# Nanobody variants against a SpoVG family protein

The target was a SpoVG family protein from *Melioribacter roseus*.

Target sequence: MKILRMSKVQSGGKTVAFFDIQTDDGIVIKGFRLVNGANGLFLSAPNEKGKDGKFYETVILPKEMKKELEKKAVDEYNR

Starting nanobody, numbered sequentially along the chain: EVQLVESGGGLVQPGGSLRLSCTTSTSDFDFYGMGWYRQAPGKQRELVASIASFQPTKYADSMKGRFTISRDNARNTVFLEMNNLTTEDTAVYYCNAGRYTPAYGEISYWGQGTQVTVSS

The two are predicted to dock like this:
């Protein structure tokens, strides 16, 4: 799994970057974000707004894969 | 709901040291960013240090070099080692666990706090 490209954001919002990934099998998944929280940066997977007004992930990563990707994204962001 | 239990506070003389601990009840500790905050009487709560999994630690400028934050993910615990304490470090120290979700934005939980008193 690798990060294809990262676009850093200079807005005043909590999202600090957008990025896409490519899986080892070649699947490209677009729309990942890196979010600046009070205690550090967090991975946000692609999501959509549901009828209840809440946002729901459309890509669900296994727990260990999500941890690995978060580390890679933070490392890339700080490069 | 995540429960946070702080310990390790107490009375210490200037120049002394304390180690604070905060244990959490979550099975997803690795996804939480952890922080230590403090509030002195009459002041606003302020960040002391923060640590998310596999990320650089952050320190408030005035604490840099004297305080060390660390975490033990196997024990769901975050630590704050405080050295060379002064009376200005007297405050209630709070543990915070925060994470981001698309559905709710940033959510966080606070412990009840542990008192640190630095006096001769």
């Amino acid at each position: 799994m690798k990060i294809l490209r990262m676009s850093k954001v200079q807005s005043g919002g909590k999202t600090v970057a957008f990025f896409d990934i490519q899986t080892d099998d070649g699947i490209v998944i677009k729309g990942f974000r890196l979010v600046n929280g009070a205690n550090g940066l967090f991975l946000s997977a692609p999501n959509e707004k549901g009828k209840d007004g809440k946002f729901y992930e459309t890509v669900i990563l296994p727990k260990e894969m999500k941890k690995e990707l978060e580390k890679k994204a933070v490392d890339e962001y700080n490069r | 709901e995540v429960q946070l239990v702080e310990s390790g506070g107490g009375l210490v003389q200037p120049g002394g040291s304390l180690r604070l601990s905060c244990t959490t009840s979550t099975s997803d500790f690795d996804f939480y960013g952890m922080g230590w905050y403090r509030q002195a009487p009459g002041k606003q709560r302020e960040l002391v240090a923060s640590i998310a999994s596999f990320q650089p630690t952050k320190y408030a400028d005035s604490m840099k070099g004297r305080f060390t934050i660390s975490r033990d993910n196997a024990r769901n615990t975050v630590f704050l080692e405080m050295n060379n304490l002064t009376t200005e470090d007297t405050a209630v120290y709070y543990c915070n666990a925060g994470r981001y979700t698309p559905a709710y934005g940033e959510i966080s939980y606070w412990g009840q706090g542990t008192q640190v008193t630095v006096s001769s």

All structures and outcomes here were computed rather than measured, with each effect judged by comparing the predicted interfaces of two designs.

## CDR1 and the target's helical lysines

S27W+D30Q was a far poorer predicted binder than the starting design, which served as the first baseline. The backbone of binder S27 had hydrogen-bonded to target K63, while binder D30 lay against target K67 and formed a salt bridge with it. The variant could not be placed reliably on the target. Removing a negative charge from this lysine-rich face was a plausible cause, but so was adding the bulky tryptophan.

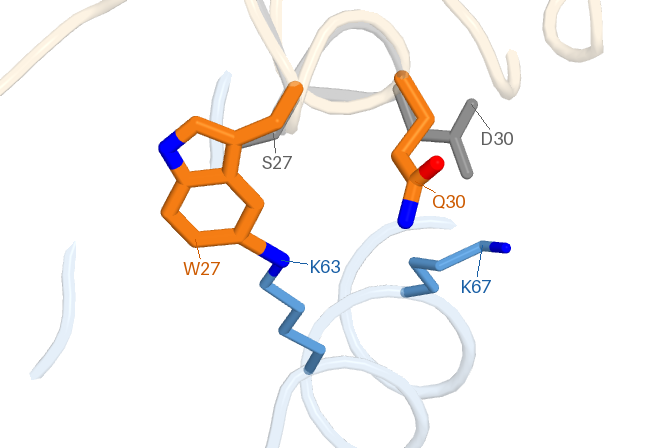
D30Q and S27W near target K63 and K67, with old side chains in gray, new ones in orange and target residues in blue. Dashes in these pictures mark polar contacts in a single prediction; the discussion ignores those that don't recur across predictions.

## Around target N39

G98A left predicted binding essentially unchanged, and the baseline stayed. Like the glycine, the CDR3 alanine only grazed target N39 and F42. Binder N96 gained a backbone hydrogen bond to target N39, with no evident benefit.

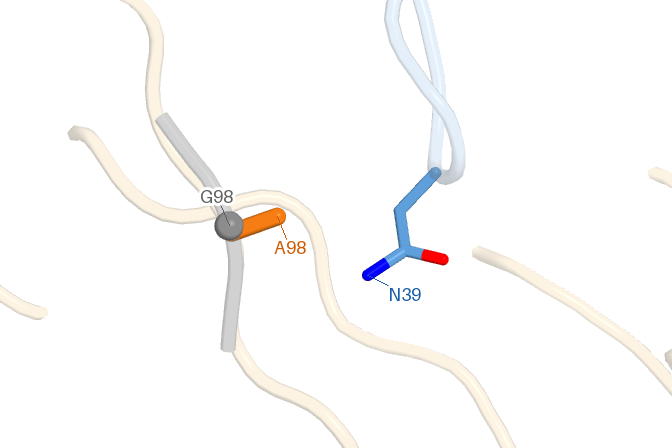
G98A beside target N39.

G33M+G98S+E106A underperformed the baseline badly in silico, with no dependable binding mode. Binder G33 had made a backbone hydrogen bond to target N39. Binder E106 had formed a salt bridge with target K14, rested on G37 and A38, and hydrogen-bonded to the A38 backbone. Alanine could supply neither polar interaction, and methionine may have crowded the N39 loop, but their effects could not be separated from each other or from G98S.

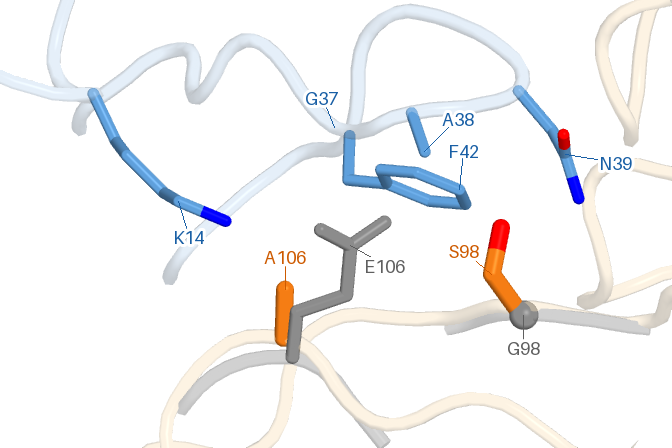
E106A and G98S laid onto the earlier design's pose, with target K14, G37, A38, N39 and F42.

With S50G, predicted binding was about the same, so the serine was kept. This CDR2 side chain had rested against target N39, which glycine hardly reached, suggesting that the contact contributed little.

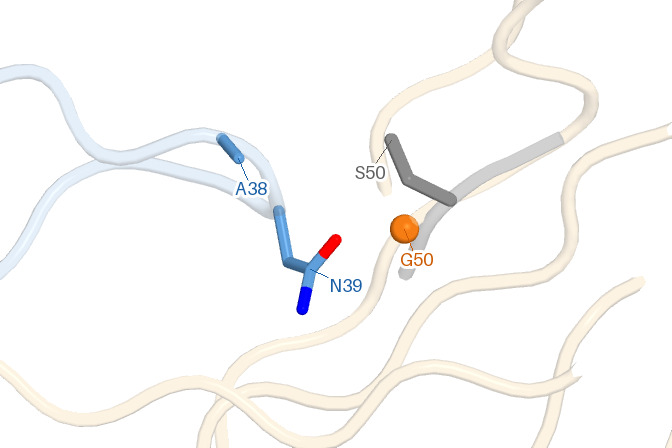
S50G near target A38 and N39.

G33S+G35W+K58L greatly reduced predicted binding and left the complex poorly defined. Binder G35 had only brushed target N39, and binder K58 had no consistent partner. Replacing both CDR1 glycines, one with tryptophan, may have left too little room for the target's loop.

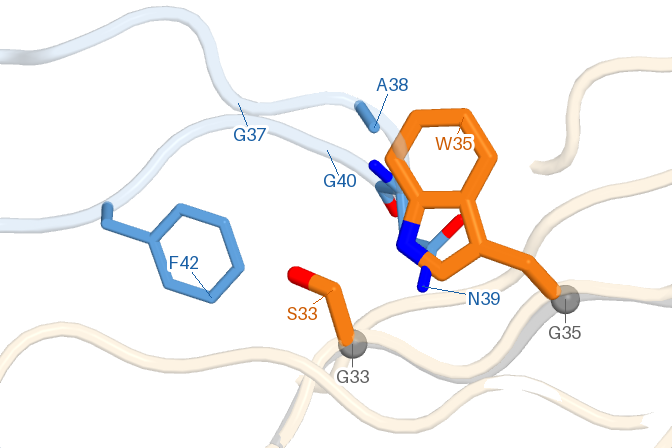
G33S and G35W laid onto the earlier design's pose, with target G37 through G40 and F42.

I51V was a better predicted binder and became the baseline. Both isoleucine and valine made only marginal contact with target N39, so the contacts did not explain the gain. The shorter side chain may have subtly altered how CDR2 sat on the nanobody's core.

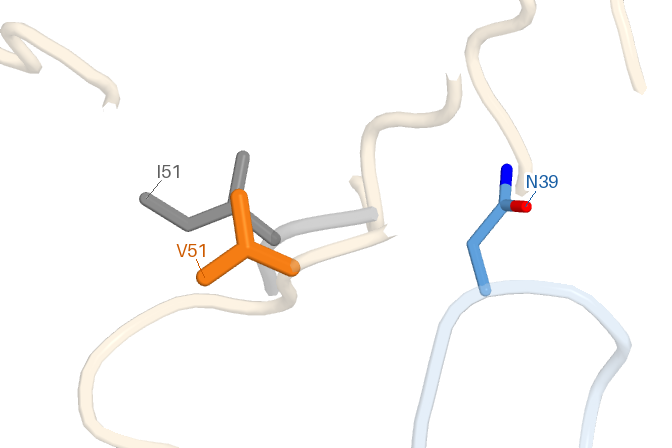
I51V near target N39.

G33H+R99L fell far below this new baseline in silico, and no reliable complex emerged. Binder R99 had been only lightly in contact with target F42, whereas binder G33 held the backbone hydrogen bond to N39. That made the histidine the likelier culprit, although the leucine could have contributed.

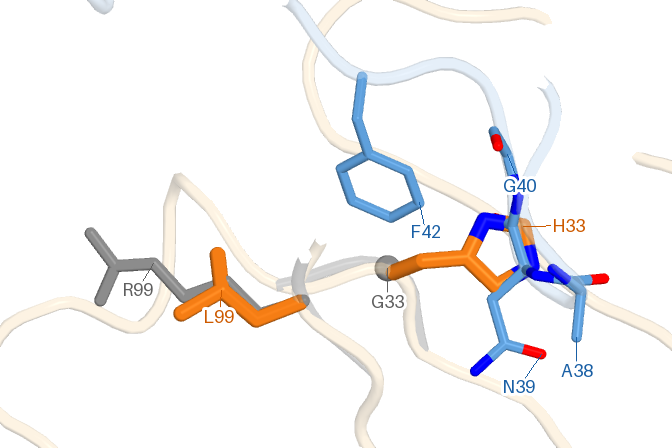
G33H and R99L laid onto the earlier design's pose, with target A38, N39, G40 and F42.

## CDR2, CDR3 and the flanking surfaces

F54Y made no appreciable difference to predicted binding and was not retained. Either ring on the binder lay against target K71. A lysine's long aliphatic stem suits an aromatic neighbor, and the added hydroxyl apparently offered nothing further.

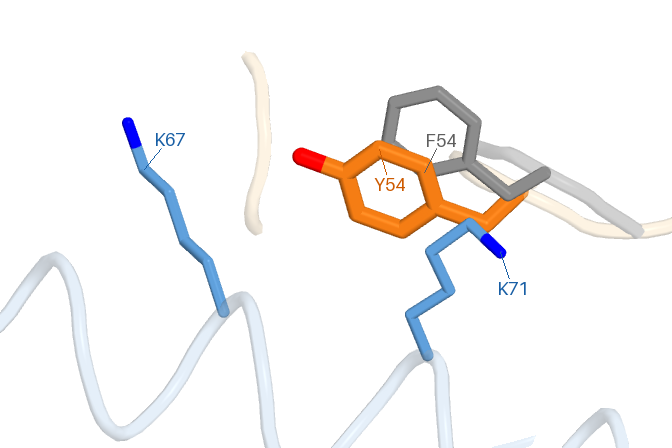
F54Y beside target K67 and K71.

A52Q+N96L was a much poorer predicted binder, whose position on the target was uncertain. In the baseline, binder A52 and target N39 shared a hydrogen bond between their backbones, and binder N96 also hydrogen-bonded to N39. Leucine lacks asparagine's polar amide, and glutamine needs more space than alanine, so either change could have disturbed this site.

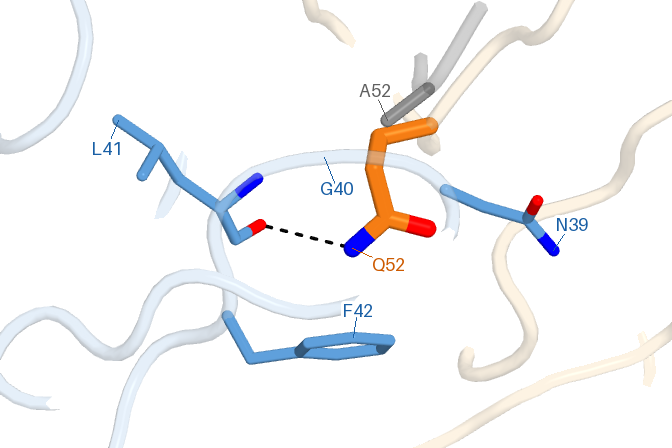
A52Q near target N39, G40, L41 and F42.

Predicted binding also dropped sharply with A52S+P102H, which yielded no trustworthy pose. Besides altering binder A52 next to target N39, this variant replaced a CDR3 proline that had nestled against target N47, F55 and E57. Histidine may have fitted that strand surface poorly, but the serine's part remained unknown.

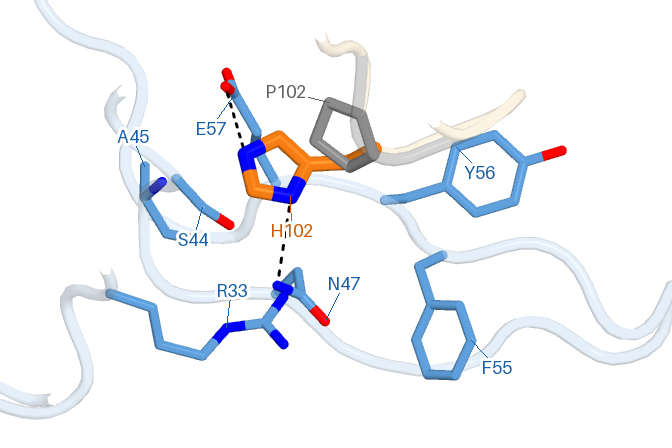
P102H among target residues including N47, F55 and E57.

## CDR1 from the N39 loop to the helix

G33D+R99I underperformed by a wide margin in silico and did not settle into a credible complex. Aspartate put both bulk and charge where the binder's backbone had met target N39. Isoleucine replaced an arginine with only a faint contact to target F42, so suspicion again fell mainly on binder position 33.

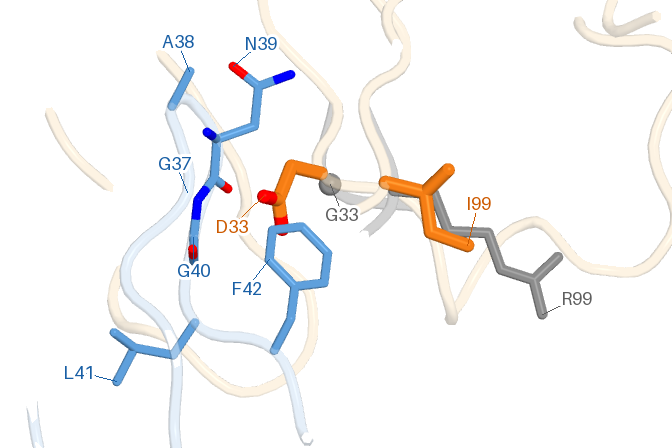
G33D and R99I laid onto the earlier design's pose, with target G37 through F42.

For G33R+V51N+P102L, predicted binding was severely reduced, and the pose was again unresolved. Arginine may have obstructed the approach to target N39, asparagine made the hydrophobic binder position 51 polar, and leucine replaced the proline lying on target N47, F55 and E57. None could be blamed individually.

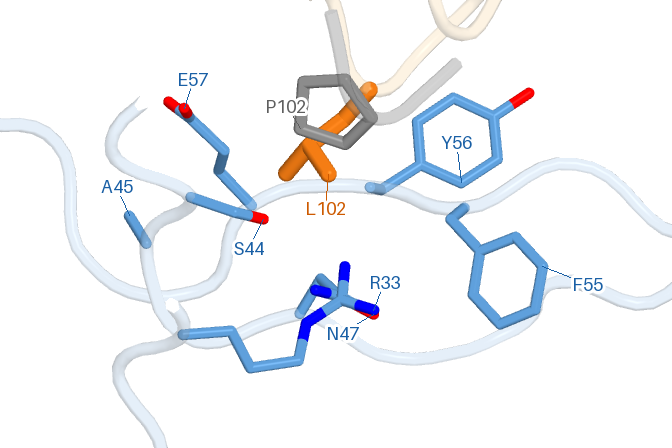
P102L with target residues including N47, F55 and E57.

D28Q was a poorer predicted binder than the baseline. Binder D28 had formed a salt bridge with target K63, whereas the neutral glutamine found no lasting partner. Binder E106 also lost its packing against target A38. As a single change, this supported the value of a negative charge opposite K63.

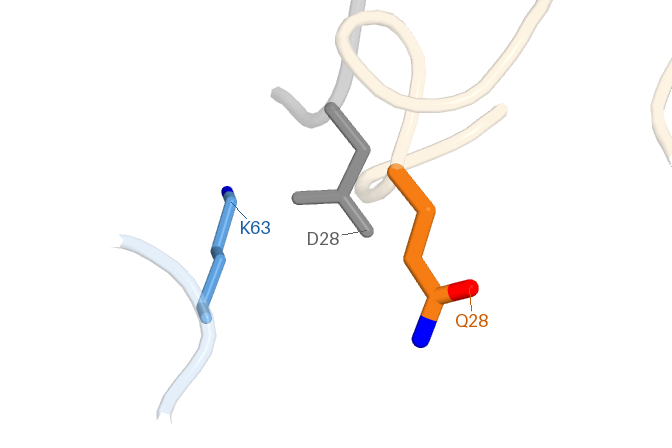
D28Q near target K63.

G33W, on its own, drastically reduced predicted binding, leaving no convincing placement of the nanobody. The original hydrogen bond to target N39 used the binder's backbone, which tryptophan also has, so the likely problem was lack of space or a backbone shape that favored glycine. The result fitted the earlier variants at position 33, though it isolated only the largest side chain.

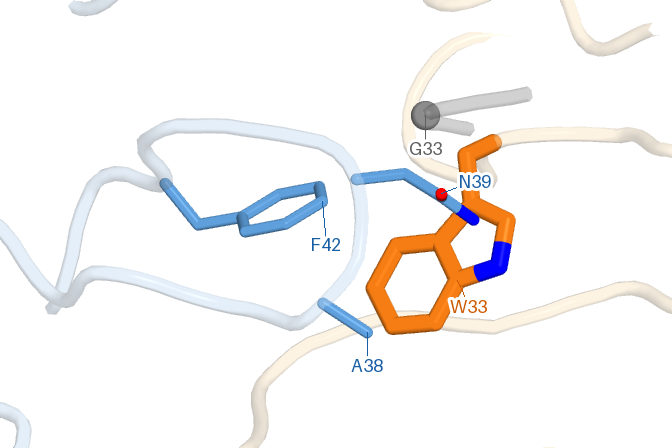
G33W beside target A38, N39 and F42.

## The CDR3 tip and neighboring loops

G35A+P102S outperformed the baseline in silico and replaced it, with V51 carried along. Binder A35 remained at the fringe of target N39, while binder S102 kept the proline's contact with N47 but not those with F55 and E57. Binder Y37 lost its hydrogen bond to target N39, binder S50 its packing there, and binder A103 its backbone hydrogen bond with target F55. These losses did not explain an improvement, and neither change could be credited alone. Small replacements were evidently acceptable at both positions.

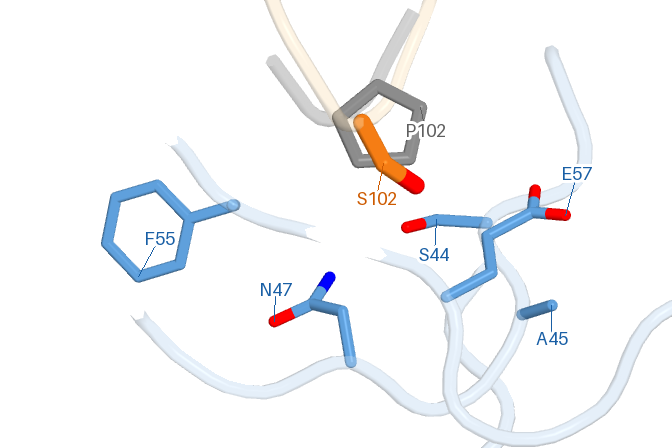
P102S near target S44, A45, N47, F55 and E57.

On this baseline, F54Y again left predicted binding about level and was set aside. The binder's tyrosine leaned on target K71 just as phenylalanine had.

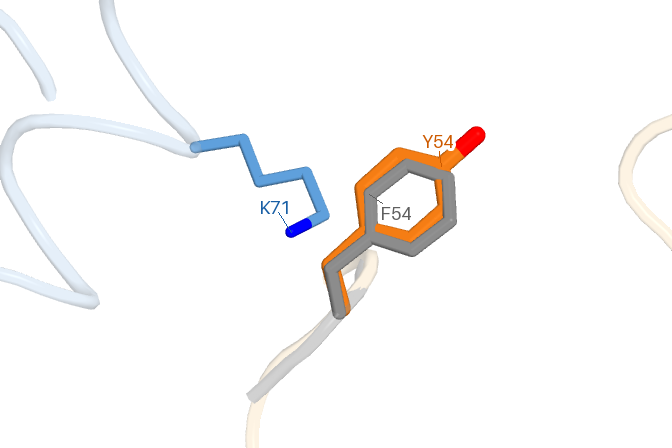
F54Y beside target K71.

Repeating G98A gave a comparable predicted binder, so the baseline held. This time the binder's alanine packed against target N39, where glycine had only skimmed N39 and F42. The methyl group seemed to fit without adding much.

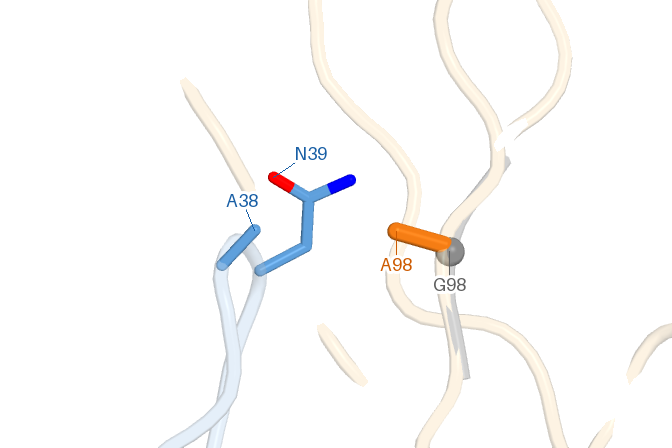
G98A near target A38 and N39.

F54Y+S102P+A103F improved predicted binding and became the baseline. Binder Y54 stayed on target K71, and the restored P102 contacted N47 as serine had. The clearest difference was at binder position 103. Alanine had scarcely reached target F55, but phenylalanine packed against target K54 and Y56, and the backbone hydrogen bond with F55 returned. A ring lying on a lysine stem and a tyrosine could have steadied CDR3 along that strand. Since F54Y alone had been neutral, the CDR3 changes were the likelier source of the gain, though neither was isolated.

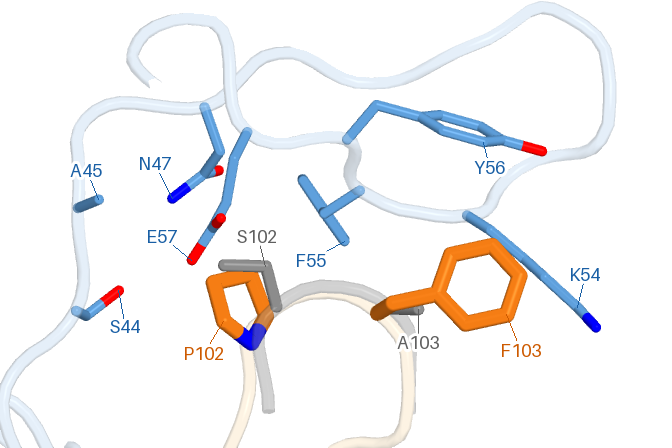
S102P and A103F with target residues including N47, K54, F55 and Y56.

V51I+Q55G+F103A underperformed that baseline in silico and was not kept. Binder Q55 had hydrogen-bonded to the backbone of target L41 and packed against L41 and V74, and glycine did none of this. Binder A103 kept the backbone bond with target F55 but lost the packing on K54 and Y56, while I51, like valine, hardly met target N39.

Nearby, binder Y54 left target K71 to pack on L41 and hydrogen-bond to its backbone, binder S53 gained a hydrogen bond to target E70, and binder R99 came off target F42. The new contacts apparently did not compensate, but any of the three changes could have contributed to the decline.

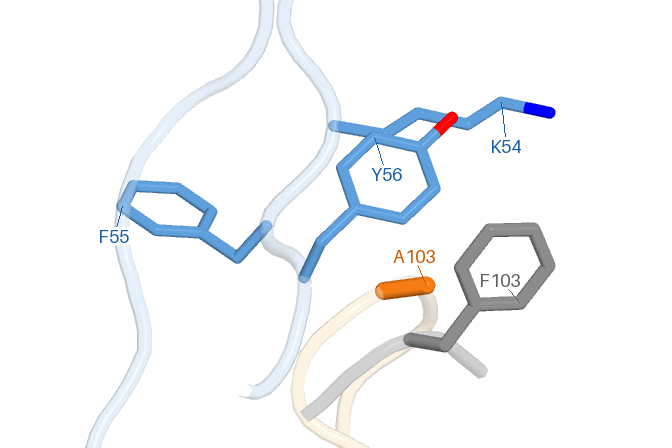
F103A near target K54, F55 and Y56.

## The complex as a whole

The best design came from the F54Y+S102P+A103F variant and differed from the start by G35A+I51V+F54Y+A103F. It was a far better predicted binder than the starting nanobody, although its modelled interface was only moderately confident.

Final sequence: EVQLVESGGGLVQPGGSLRLSCTTSTSDFDFYGMAWYRQAPGKQRELVASVASYQPTKYADSMKGRFTISRDNARNTVFLEMNNLTTEDTAVYYCNAGRYTPFYGEISYWGQGTQVTVSS

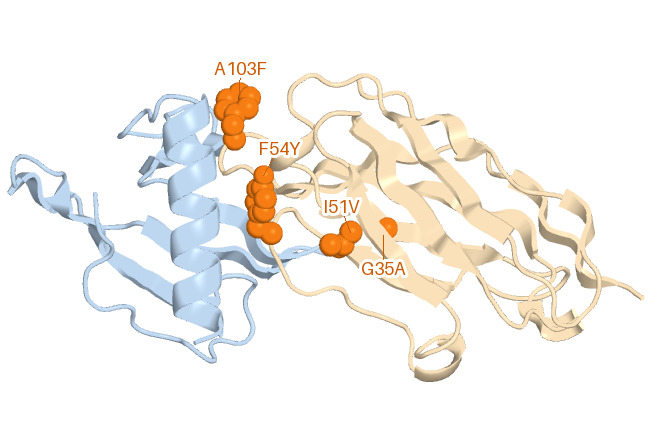
The whole final complex, with the target in pale blue, the binder in pale orange and side chains that differ from the start as orange spheres.

At the target's N39 loop, the predictions favored a close approach, with glycine at binder position 33 and a hydrogen-bonding asparagine at 96. Small residues suited positions 35 and 98, and valine was preferred to isoleucine at 51. Every variant that replaced G33 or A52 fared much worse, although only G33W was tested alone.

Opposite the target's lysines, the favored design kept acidic side chains: D28 for K63, D30 for K67 and E106 for K14, with the most direct evidence for D28. Its aromatic residues covered lysine stems and hydrophobic surfaces. Binder F31 lay on target K63, K66 and K67, either ring at binder 54 on K71, binder Y100 on V35 and F42, and binder F103 on K54 and Y56. Binder Q55 supplied an amide for the target's L41 backbone, and a compact proline or serine at binder 102 met target N47.

The predictions thus argued for keeping those rings and polar partners, and against neutralizing the acids or crowding the N39 loop.